Shaping an antibody against a Rhodobacterales acylphosphatase

The target is an acylphosphatase from Rhodobacterales: MTRAADPDPFRPAGAVPLLITGSLADDGFLDWIRHRAGVLDLQAEIRRLSPTAIRVTVAGPDPLIWAMEAACSLGPAGVLVEDIAREPRQ

The starting binder is an antibody Fv: VH: QVQLKQSGPGLVQPSQSLSITCTVSGFSISTSMIHWVRQSPGKGLEWLGVIAAAGRTRYNTPFTSRLSINKDNSKSQVFFKMNSLQSNDTAIYYCARDDEERLFIMDYWGQGTLVTVSA VL: DILLTQSPVILSVSPGERVSFSCRASQSVTSLLHWYQQRTNGSPRLLIKYATTSLDGIPSRFSGSGSGTDFTLSINSVESEDIADYYCQQNYEFPLTFGAGTKLELK

Structure prediction before any mutation:
Amino acid sequence: MTRAADPDPFRPAGAVPLLITGSLADDGFLDWIRHRAGVLDLQAEIRRLSPTAIRVTVAGPDPLIWAMEAACSLGPAGVLVEDIAREPRQ
Amino acid sequence: QVQLKQSGPGLVQPSQSLSITCTVSGFSISTSMIHWVRQSPGKGLEWLGVIAAAGRTRYNTPFTSRLSINKDNSKSQVFFKMNSLQSNDTAIYYCARDDEERLFIMDYWGQGTLVTVSA
Amino acid sequence: DILLTQSPVILSVSPGERVSFSCRASQSVTSLLHWYQQRTNGSPRLLIKYATTSLDGIPSRFSGSGSGTDFTLSINSVESEDIADYYCQQNYEFPLTFGAGTKLELK
Repeated sequence: MTRAADPDPFRPAGAVPLLITGSLADDGFLDWIRHRAGVLDLQAEIRRLSPTAIRVTVAGPDPLIWAMEAACSLGPAGVLVEDIAREPRQ
Repeated sequence: QVQLKQSGPGLVQPSQSLSITCTVSGFSISTSMIHWVRQSPGKGLEWLGVIAAAGRTRYNTPFTSRLSINKDNSKSQVFFKMNSLQSNDTAIYYCARDDEERLFIMDYWGQGTLVTVSA
Repeated sequence: DILLTQSPVILSVSPGERVSFSCRASQSVTSLLHWYQQRTNGSPRLLIKYATTSLDGIPSRFSGSGSGTDFTLSINSVESEDIADYYCQQNYEFPLTFGAGTKLELK
């Protein structure tokens, strides 16, 4: 079964959760992610899971989500992104 | 300023491989994405794929089994290779820079490489 | 795949006339519709991004409008250097697709 209808207003339909892993402790990285999503006109919810893992849930056109993934794979100065993958399996 | 220069035209026999080198200047492919697009009388402009700054690629579905895009950041070169060409692959092939905001639009294009696949 | 239908196939006008190029998408692409110019023997040149935003260096006589499925490129006073083919392109979904083009020629 696909994800059931969720009353949570902060989870847009068609949202794609991206798991970013690496050395991600830099204080400016969450703001950098938010800025990239804004440039791409994507809705994004950002959750730091640990200094080595961040979940970014994005919604919008798939090519722009792909561009978001590509940008995050490079990352800004101050972080080392080792992997970015679409979640979830479930 | 921003330039993309492509290796010259080619005559390719059926079932052979096509290789095109796109050499860029005025910007860095370590921070920019490069698209490949071809243009033919039968199909017009057709997007083939993209290589992102970190080397990740995405191909148009009909080409996934025979298209490979690679690059060498230190040489400022992107490499396009397509296998198993047939006569309907006759086209002008372009490399193009993705916009600096990485919006999947192509702001600067190479001069094009005419590829003719003999019948 | 999103089909972009451009009309007419050929526009024949006199210098100084206003012209409009139509592009219709088979489904809504929001404002993710972009316009290119291609002169004879040249490469495509990006003119308008996001339906309405002109790139730097594009003459002010060019403008874009529309959203959803119906888009227009306009030249308010055609000049001889505007003789070219014009294409629309969407980046709303993969694969990126282009219209078949409209040829502008002078009478």

The site is mostly helical. R36, V39 and L40 form one part, and the other runs from P61, in a loop, past D62, P63, W66 and E69 to L74. Numbering is sequential along each chain. Swaps always refer to the antibody, and other residues are the target's unless marked heavy-chain or light-chain. Every structure and binding outcome here is computed, not measured. Each trial is compared with the parent, the best design so far.

What happens with light-chain Y92D/F94I? In CDR-L3, the tyrosine rests on P61 and the phenylalanine on D62, P63 and W66. The pair is predicted to be very harmful. No reliable complex emerges, so we can only suspect that losing two rings and adding an acid near D62 costs too much.

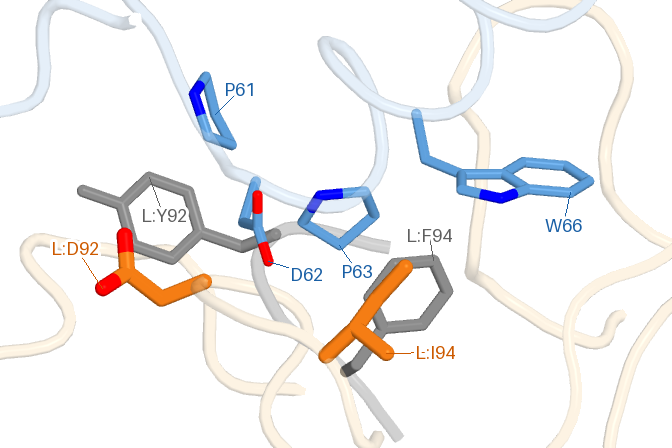
Light-chain Y92D/F94I near P61, D62, P63 and W66, with old side chains gray, new ones orange and target residues blue. Here and below, any dashes link polar atoms that lie close in one sampled model; the text goes by what most predictions agree on, which may be fewer bonds.

How about heavy-chain R102K with light-chain F94R? The CDR-H3 arginine grazes L40, A67 and A71, while the phenylalanine covers D62, P63 and W66. Predicted binding is sharply reduced, with no trustworthy pose. A charged group may be a poor substitute for a ring against proline and tryptophan.

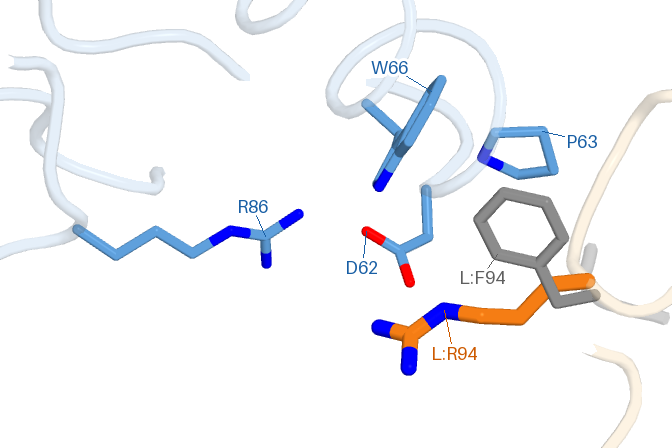
Light-chain F94R, laid onto the parent's pose, near D62, P63, W66 and R86.

What does heavy-chain R56M/E100M do? The CDR-H2 arginine lies on W66 and forms a salt bridge with E69; the CDR-H3 glutamate has no steady contact. Predicted affinity is higher, and this becomes the parent. Heavy-chain M56 gives up the bridge but packs against W66, E69 and A70, while heavy-chain M100 makes no steady contact either. Broader packing or one fewer acid near an acidic site could explain the gain.

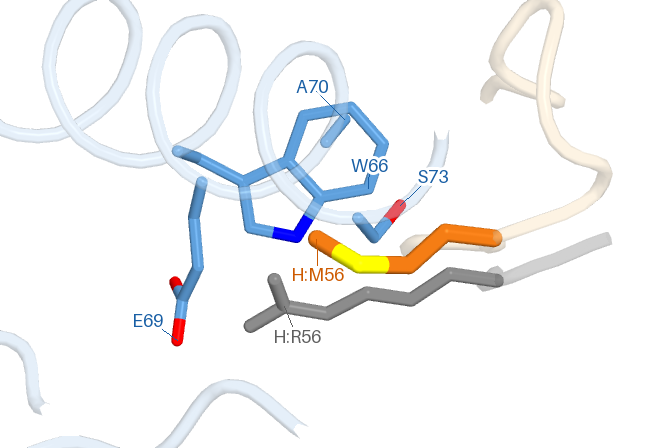
Heavy-chain R56M beside W66, E69, A70 and S73.

Where does heavy-chain A54K/T57D take us? Both lie in CDR-H2, the alanine against L74 and the threonine just brushing W66. The pair is predicted to be helpful and is carried forward. The lysine reaches S73 as well as L74, the aspartate stays marginal, and heavy-chain M33 and light-chain L32 pack on W66 and L64, respectively. The whole interface may sit more snugly.

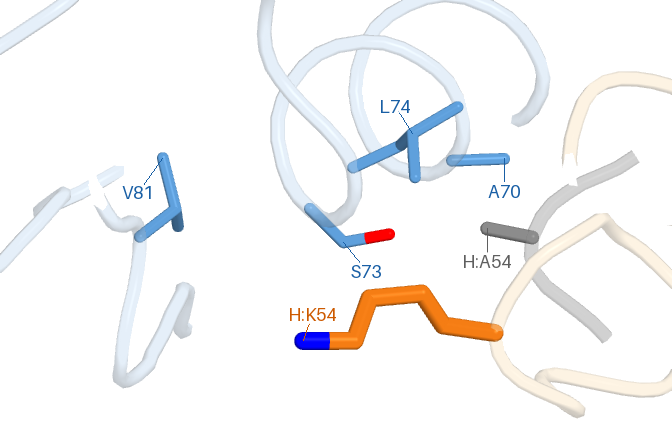
Heavy-chain A54K near A70, S73, L74 and V81.

What of heavy-chain F104W with light-chain F94I? Both original rings press on P63 and W66, the heavy-chain one also on A67 and the light-chain one on D62. Predicted affinity is far lower. Without a dependable pose, we can only guess that enlarging one side chain and shrinking the other spoils their shared fit.

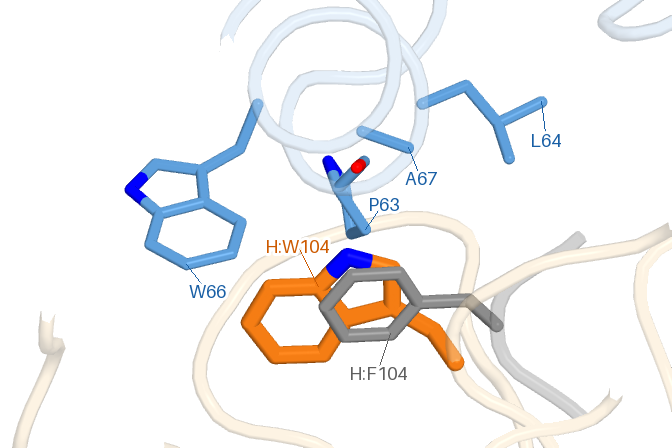
Heavy-chain F104W beside P63, L64, W66 and A67.

Does heavy-chain R102H with light-chain N91H change anything? The arginine sits near the like-charged R36, and the asparagine grazes P63 and L64. Predicted binding is essentially unchanged, so the parent stays. The charge pairing disappears and light-chain H91 packs on L64, but light-chain L32 loses that contact, perhaps an even trade.

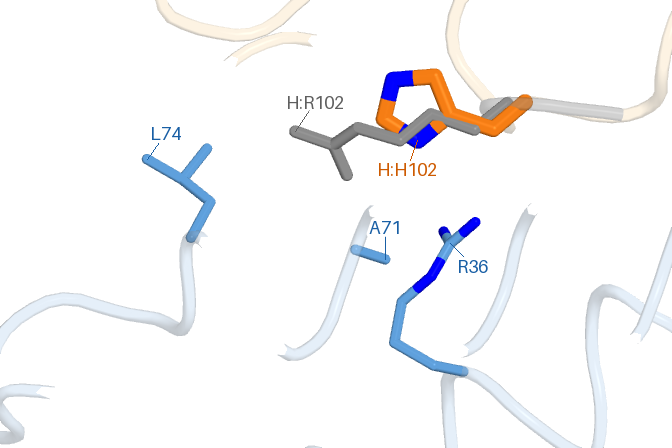
Heavy-chain R102H near R36, A71 and L74.

And heavy-chain M33Y with light-chain F94L? The CDR-H1 methionine touches W66, as does the phenylalanine, which also spans D62 and P63. Predicted binding is greatly reduced, and no convincing complex forms. Tyrosine might crowd W66, or leucine might cover too little of it.

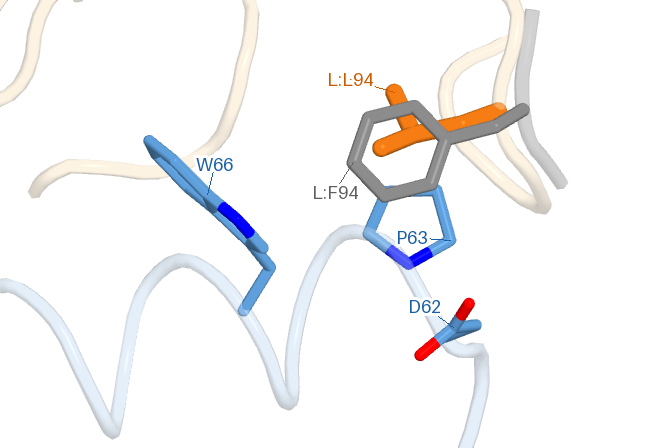
Light-chain F94L, laid onto the parent's pose, near D62, P63 and W66.

How does heavy-chain F104M with light-chain Y92N fare? The phenylalanine lies on P63, W66 and A67, the tyrosine on P61. Predicted binding is improved, giving a new parent. Methionine keeps all three contacts, asparagine only skims P61, D62 and P63, and light-chain L96 now packs on P63. A flexible side chain may let the loops settle around that proline, though neither swap is tested alone.

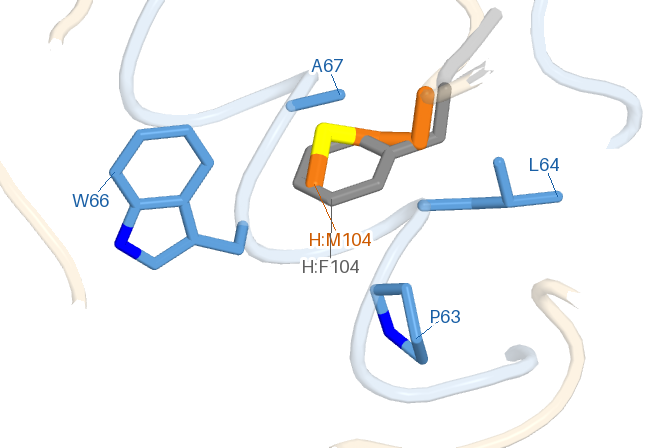
Heavy-chain F104M beside P63, L64, W66 and A67.

What follows from heavy-chain M56W with light-chain F94M? The methionine covers W66, E69 and A70, the phenylalanine D62, P63 and W66. This is predicted to be very harmful. The tryptophan lies on E69, S73 and I84, and light-chain M94 keeps only P63. Both positions thus let go of W66, which a new salt bridge from heavy-chain R58 to D62 apparently cannot offset.

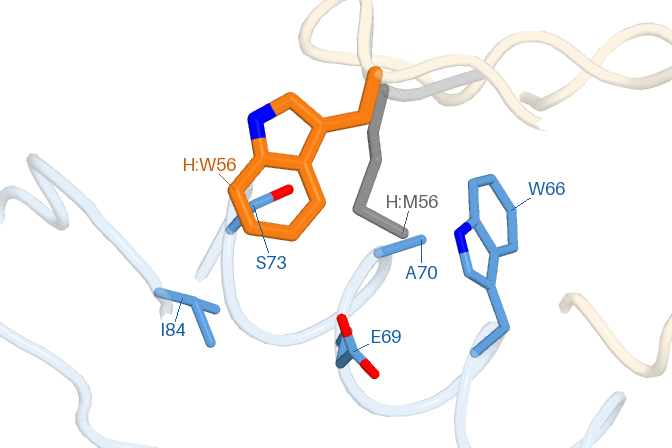
Heavy-chain M56W among W66, E69, A70, S73 and I84.

What about heavy-chain M56K/M104W? These methionines share W66, the first also touching E69 and A70, the second P63 and A67. Predicted affinity is lower. Yet both keep their contacts, lysine adds a salt bridge to E69, and tryptophan adds L64 and a hydrogen bond to the P63 backbone. The contacts do not explain the loss, though the larger ring may strain the fit.

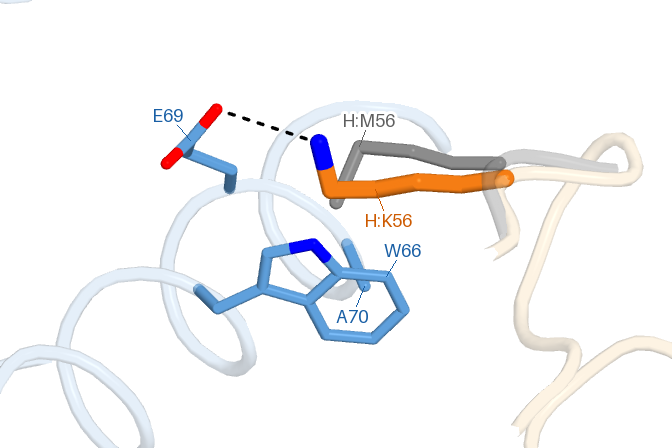
Heavy-chain M56K beside W66, E69 and A70.

Does heavy-chain T31M/D57R matter? The CDR-H1 threonine rests on L74, and the aspartate hardly reaches W66. The pair is predicted to be harmless but no better, and is not kept. Contacts stay the same despite the reversed charge, suggesting that both positions are forgiving.

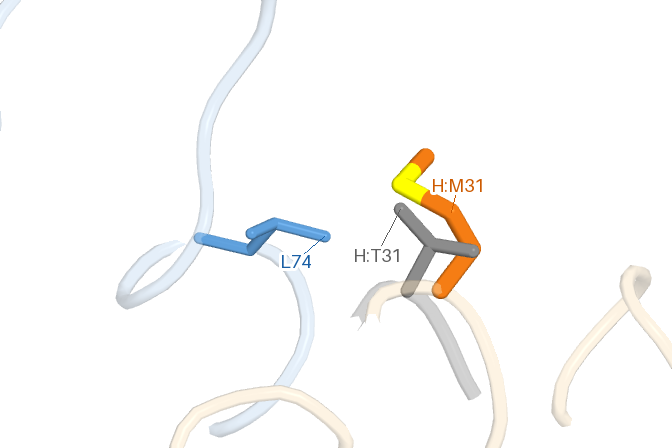
Heavy-chain T31M beside L74.

What comes of heavy-chain G55D/R102Q? The CDR-H2 glycine has no steady contact, and the arginine is close to R36. Predicted binding is reduced. Aspartate finds no partner, glutamine makes only glancing contacts, and heavy-chain T31 and K54 both lose L74. Since histidine was tolerated in place of this arginine, the glycine swap may be responsible, perhaps by reshaping its loop.

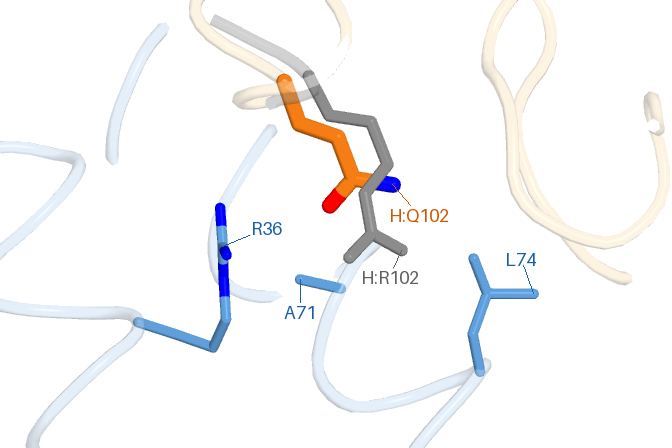
Heavy-chain R102Q near R36, A71 and L74.

What would you expect from heavy-chain D57I/L103F? The aspartate brushes W66, and the CDR-H3 leucine packs on L40. Predicted affinity is about the same, and the parent stands. Isoleucine remains peripheral, while phenylalanine spreads across R36, L40, A67 and A71. There seems to be room for a ring here, without a clear reward.

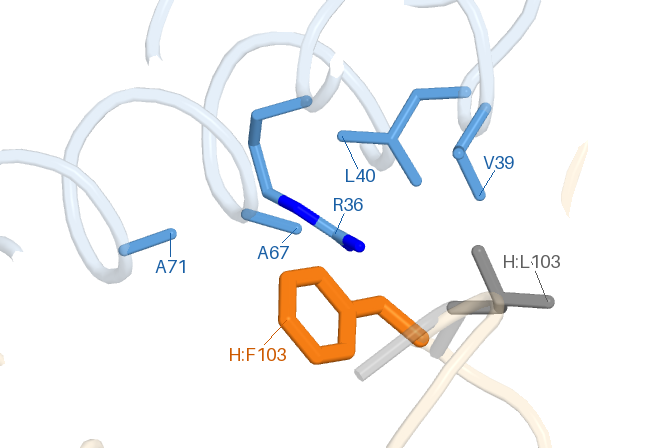
Heavy-chain L103F among R36, V39, L40, A67 and A71.

How does heavy-chain E101F with light-chain F94I turn out? The CDR-H3 glutamate holds R36 through a salt bridge and a backbone hydrogen bond; the phenylalanine spans D62, P63 and W66. The pair is predicted to be harmful. The hydrogen bond survives without the bridge, isoleucine keeps only P63, and heavy-chain T31 loses L74. These losses probably outweigh a new bridge between heavy-chain R58 and D62.

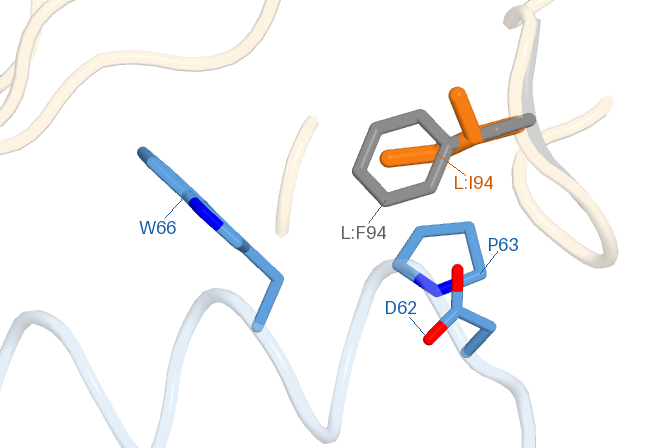
Light-chain F94I near D62, P63 and W66.

And if we make heavy-chain K54G with light-chain F94V? The lysine lies along L74, the phenylalanine over D62, P63 and W66. Predicted affinity is lower. Glycine scarcely reaches L74, valine holds only P63, and heavy-chain T31 and M104 lose L74 and A67, respectively. Both smaller residues probably leave nonpolar surface uncovered.

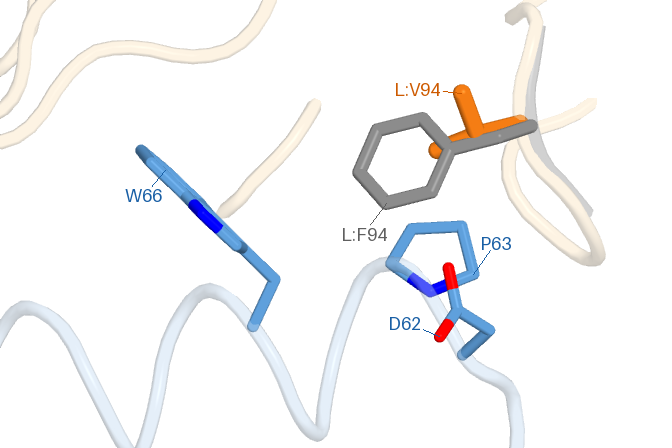
Light-chain F94V near D62, P63 and W66.

What does light-chain N91E/N92V bring? The first asparagine skims P63 and L64, the second P61, D62 and P63. Predicted binding is strongly reduced. The replacements also touch only lightly, but heavy-chain M104 loses A67 and light-chain L32 loses L64. An acid beside this nonpolar patch, and near D62, may unsettle its neighbours.

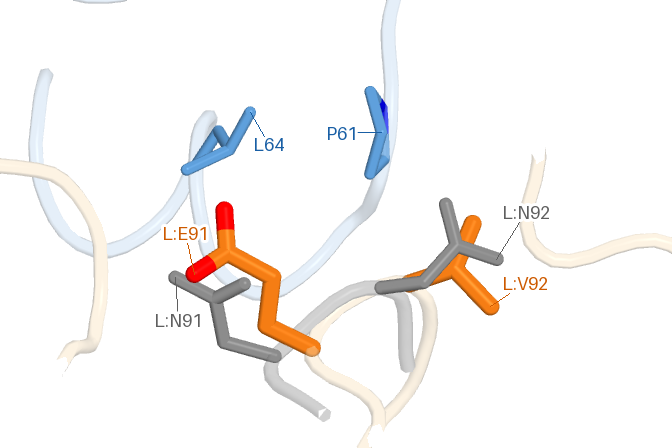
Light-chain N91E/N92V near P61 and L64.

What if heavy-chain M56R and light-chain N92Y restore two starting residues? The methionine packs on W66, E69 and A70, and the asparagine grazes P61, D62 and P63. Predicted binding is roughly unchanged, so the parent remains. Arginine bridges to E69 and touches A70, and tyrosine returns to P61. Unless these effects cancel, the earlier gains may owe more to the accompanying heavy-chain swaps, E100M and F104M.

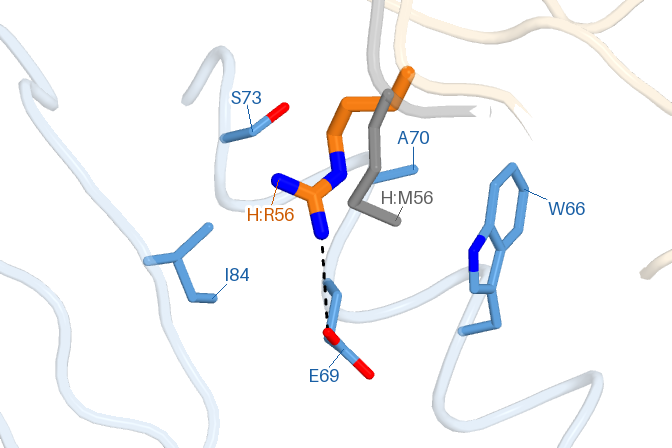
Heavy-chain M56R among W66, E69, A70, S73 and I84.

How about light-chain N91D/F94Q? The asparagine brushes P63 and L64, and the phenylalanine covers D62, P63 and W66. Predicted affinity is much lower. Aspartate makes only faint contacts and glutamine retains just P63, although heavy-chain R58 bridges to D62. Losing the ring and adding an acid could both contribute.

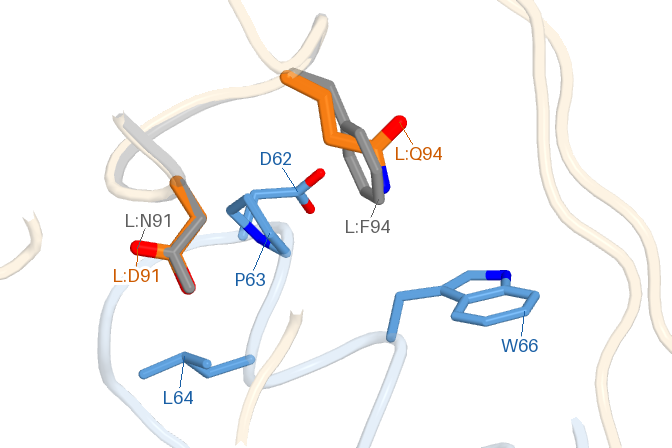
Light-chain N91D/F94Q near D62, P63, L64 and W66, with the parent laid onto the new pose.

The best design carries heavy-chain A54K/R56M/T57D/E100M/F104M and light-chain Y92N. Its modelled interface is confident, and its predicted binding is greatly improved over the start.

Its sequence is: VH: QVQLKQSGPGLVQPSQSLSITCTVSGFSISTSMIHWVRQSPGKGLEWLGVIAAKGMDRYNTPFTSRLSINKDNSKSQVFFKMNSLQSNDTAIYYCARDDMERLMIMDYWGQGTLVTVSA VL: DILLTQSPVILSVSPGERVSFSCRASQSVTSLLHWYQQRTNGSPRLLIKYATTSLDGIPSRFSGSGSGTDFTLSINSVESEDIADYYCQQNNEFPLTFGAGTKLELK

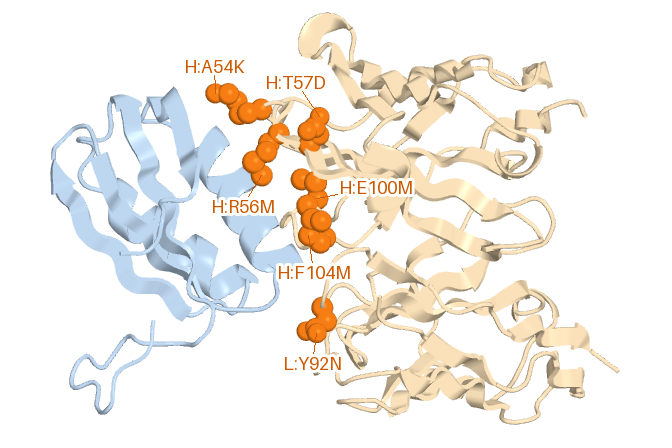
The final complex, with the target pale blue, the binder pale orange and side chains that differ from the start as orange spheres.

So what does this target want? The predictions favor close, largely nonpolar packing around P63 and W66. They favor phenylalanine at light-chain 94: every variant replacing it fares worse, though always with a second swap. At heavy-chain 104 they lean toward flexible methionine, and at heavy-chain 56 they accept methionine or arginine. Heavy-chain M33, V50, A52 and R58 complete the surround of W66, while light-chain L32 and L96 cover P61, L64 and P63.

At the edges, the favored design keeps heavy-chain E101 paired with R36, a hydrophobic residue at heavy-chain 103 against L40, and heavy-chain T31 and K54 on L74. Heavy-chain 57 tolerates varied chemistry. The paired swaps argue against acids at light-chain 91 and 92, tryptophan at heavy-chain 56 or 104, and replacing heavy-chain G55 with aspartate. Extra contacts or salt bridges alone do not ensure higher predicted affinity.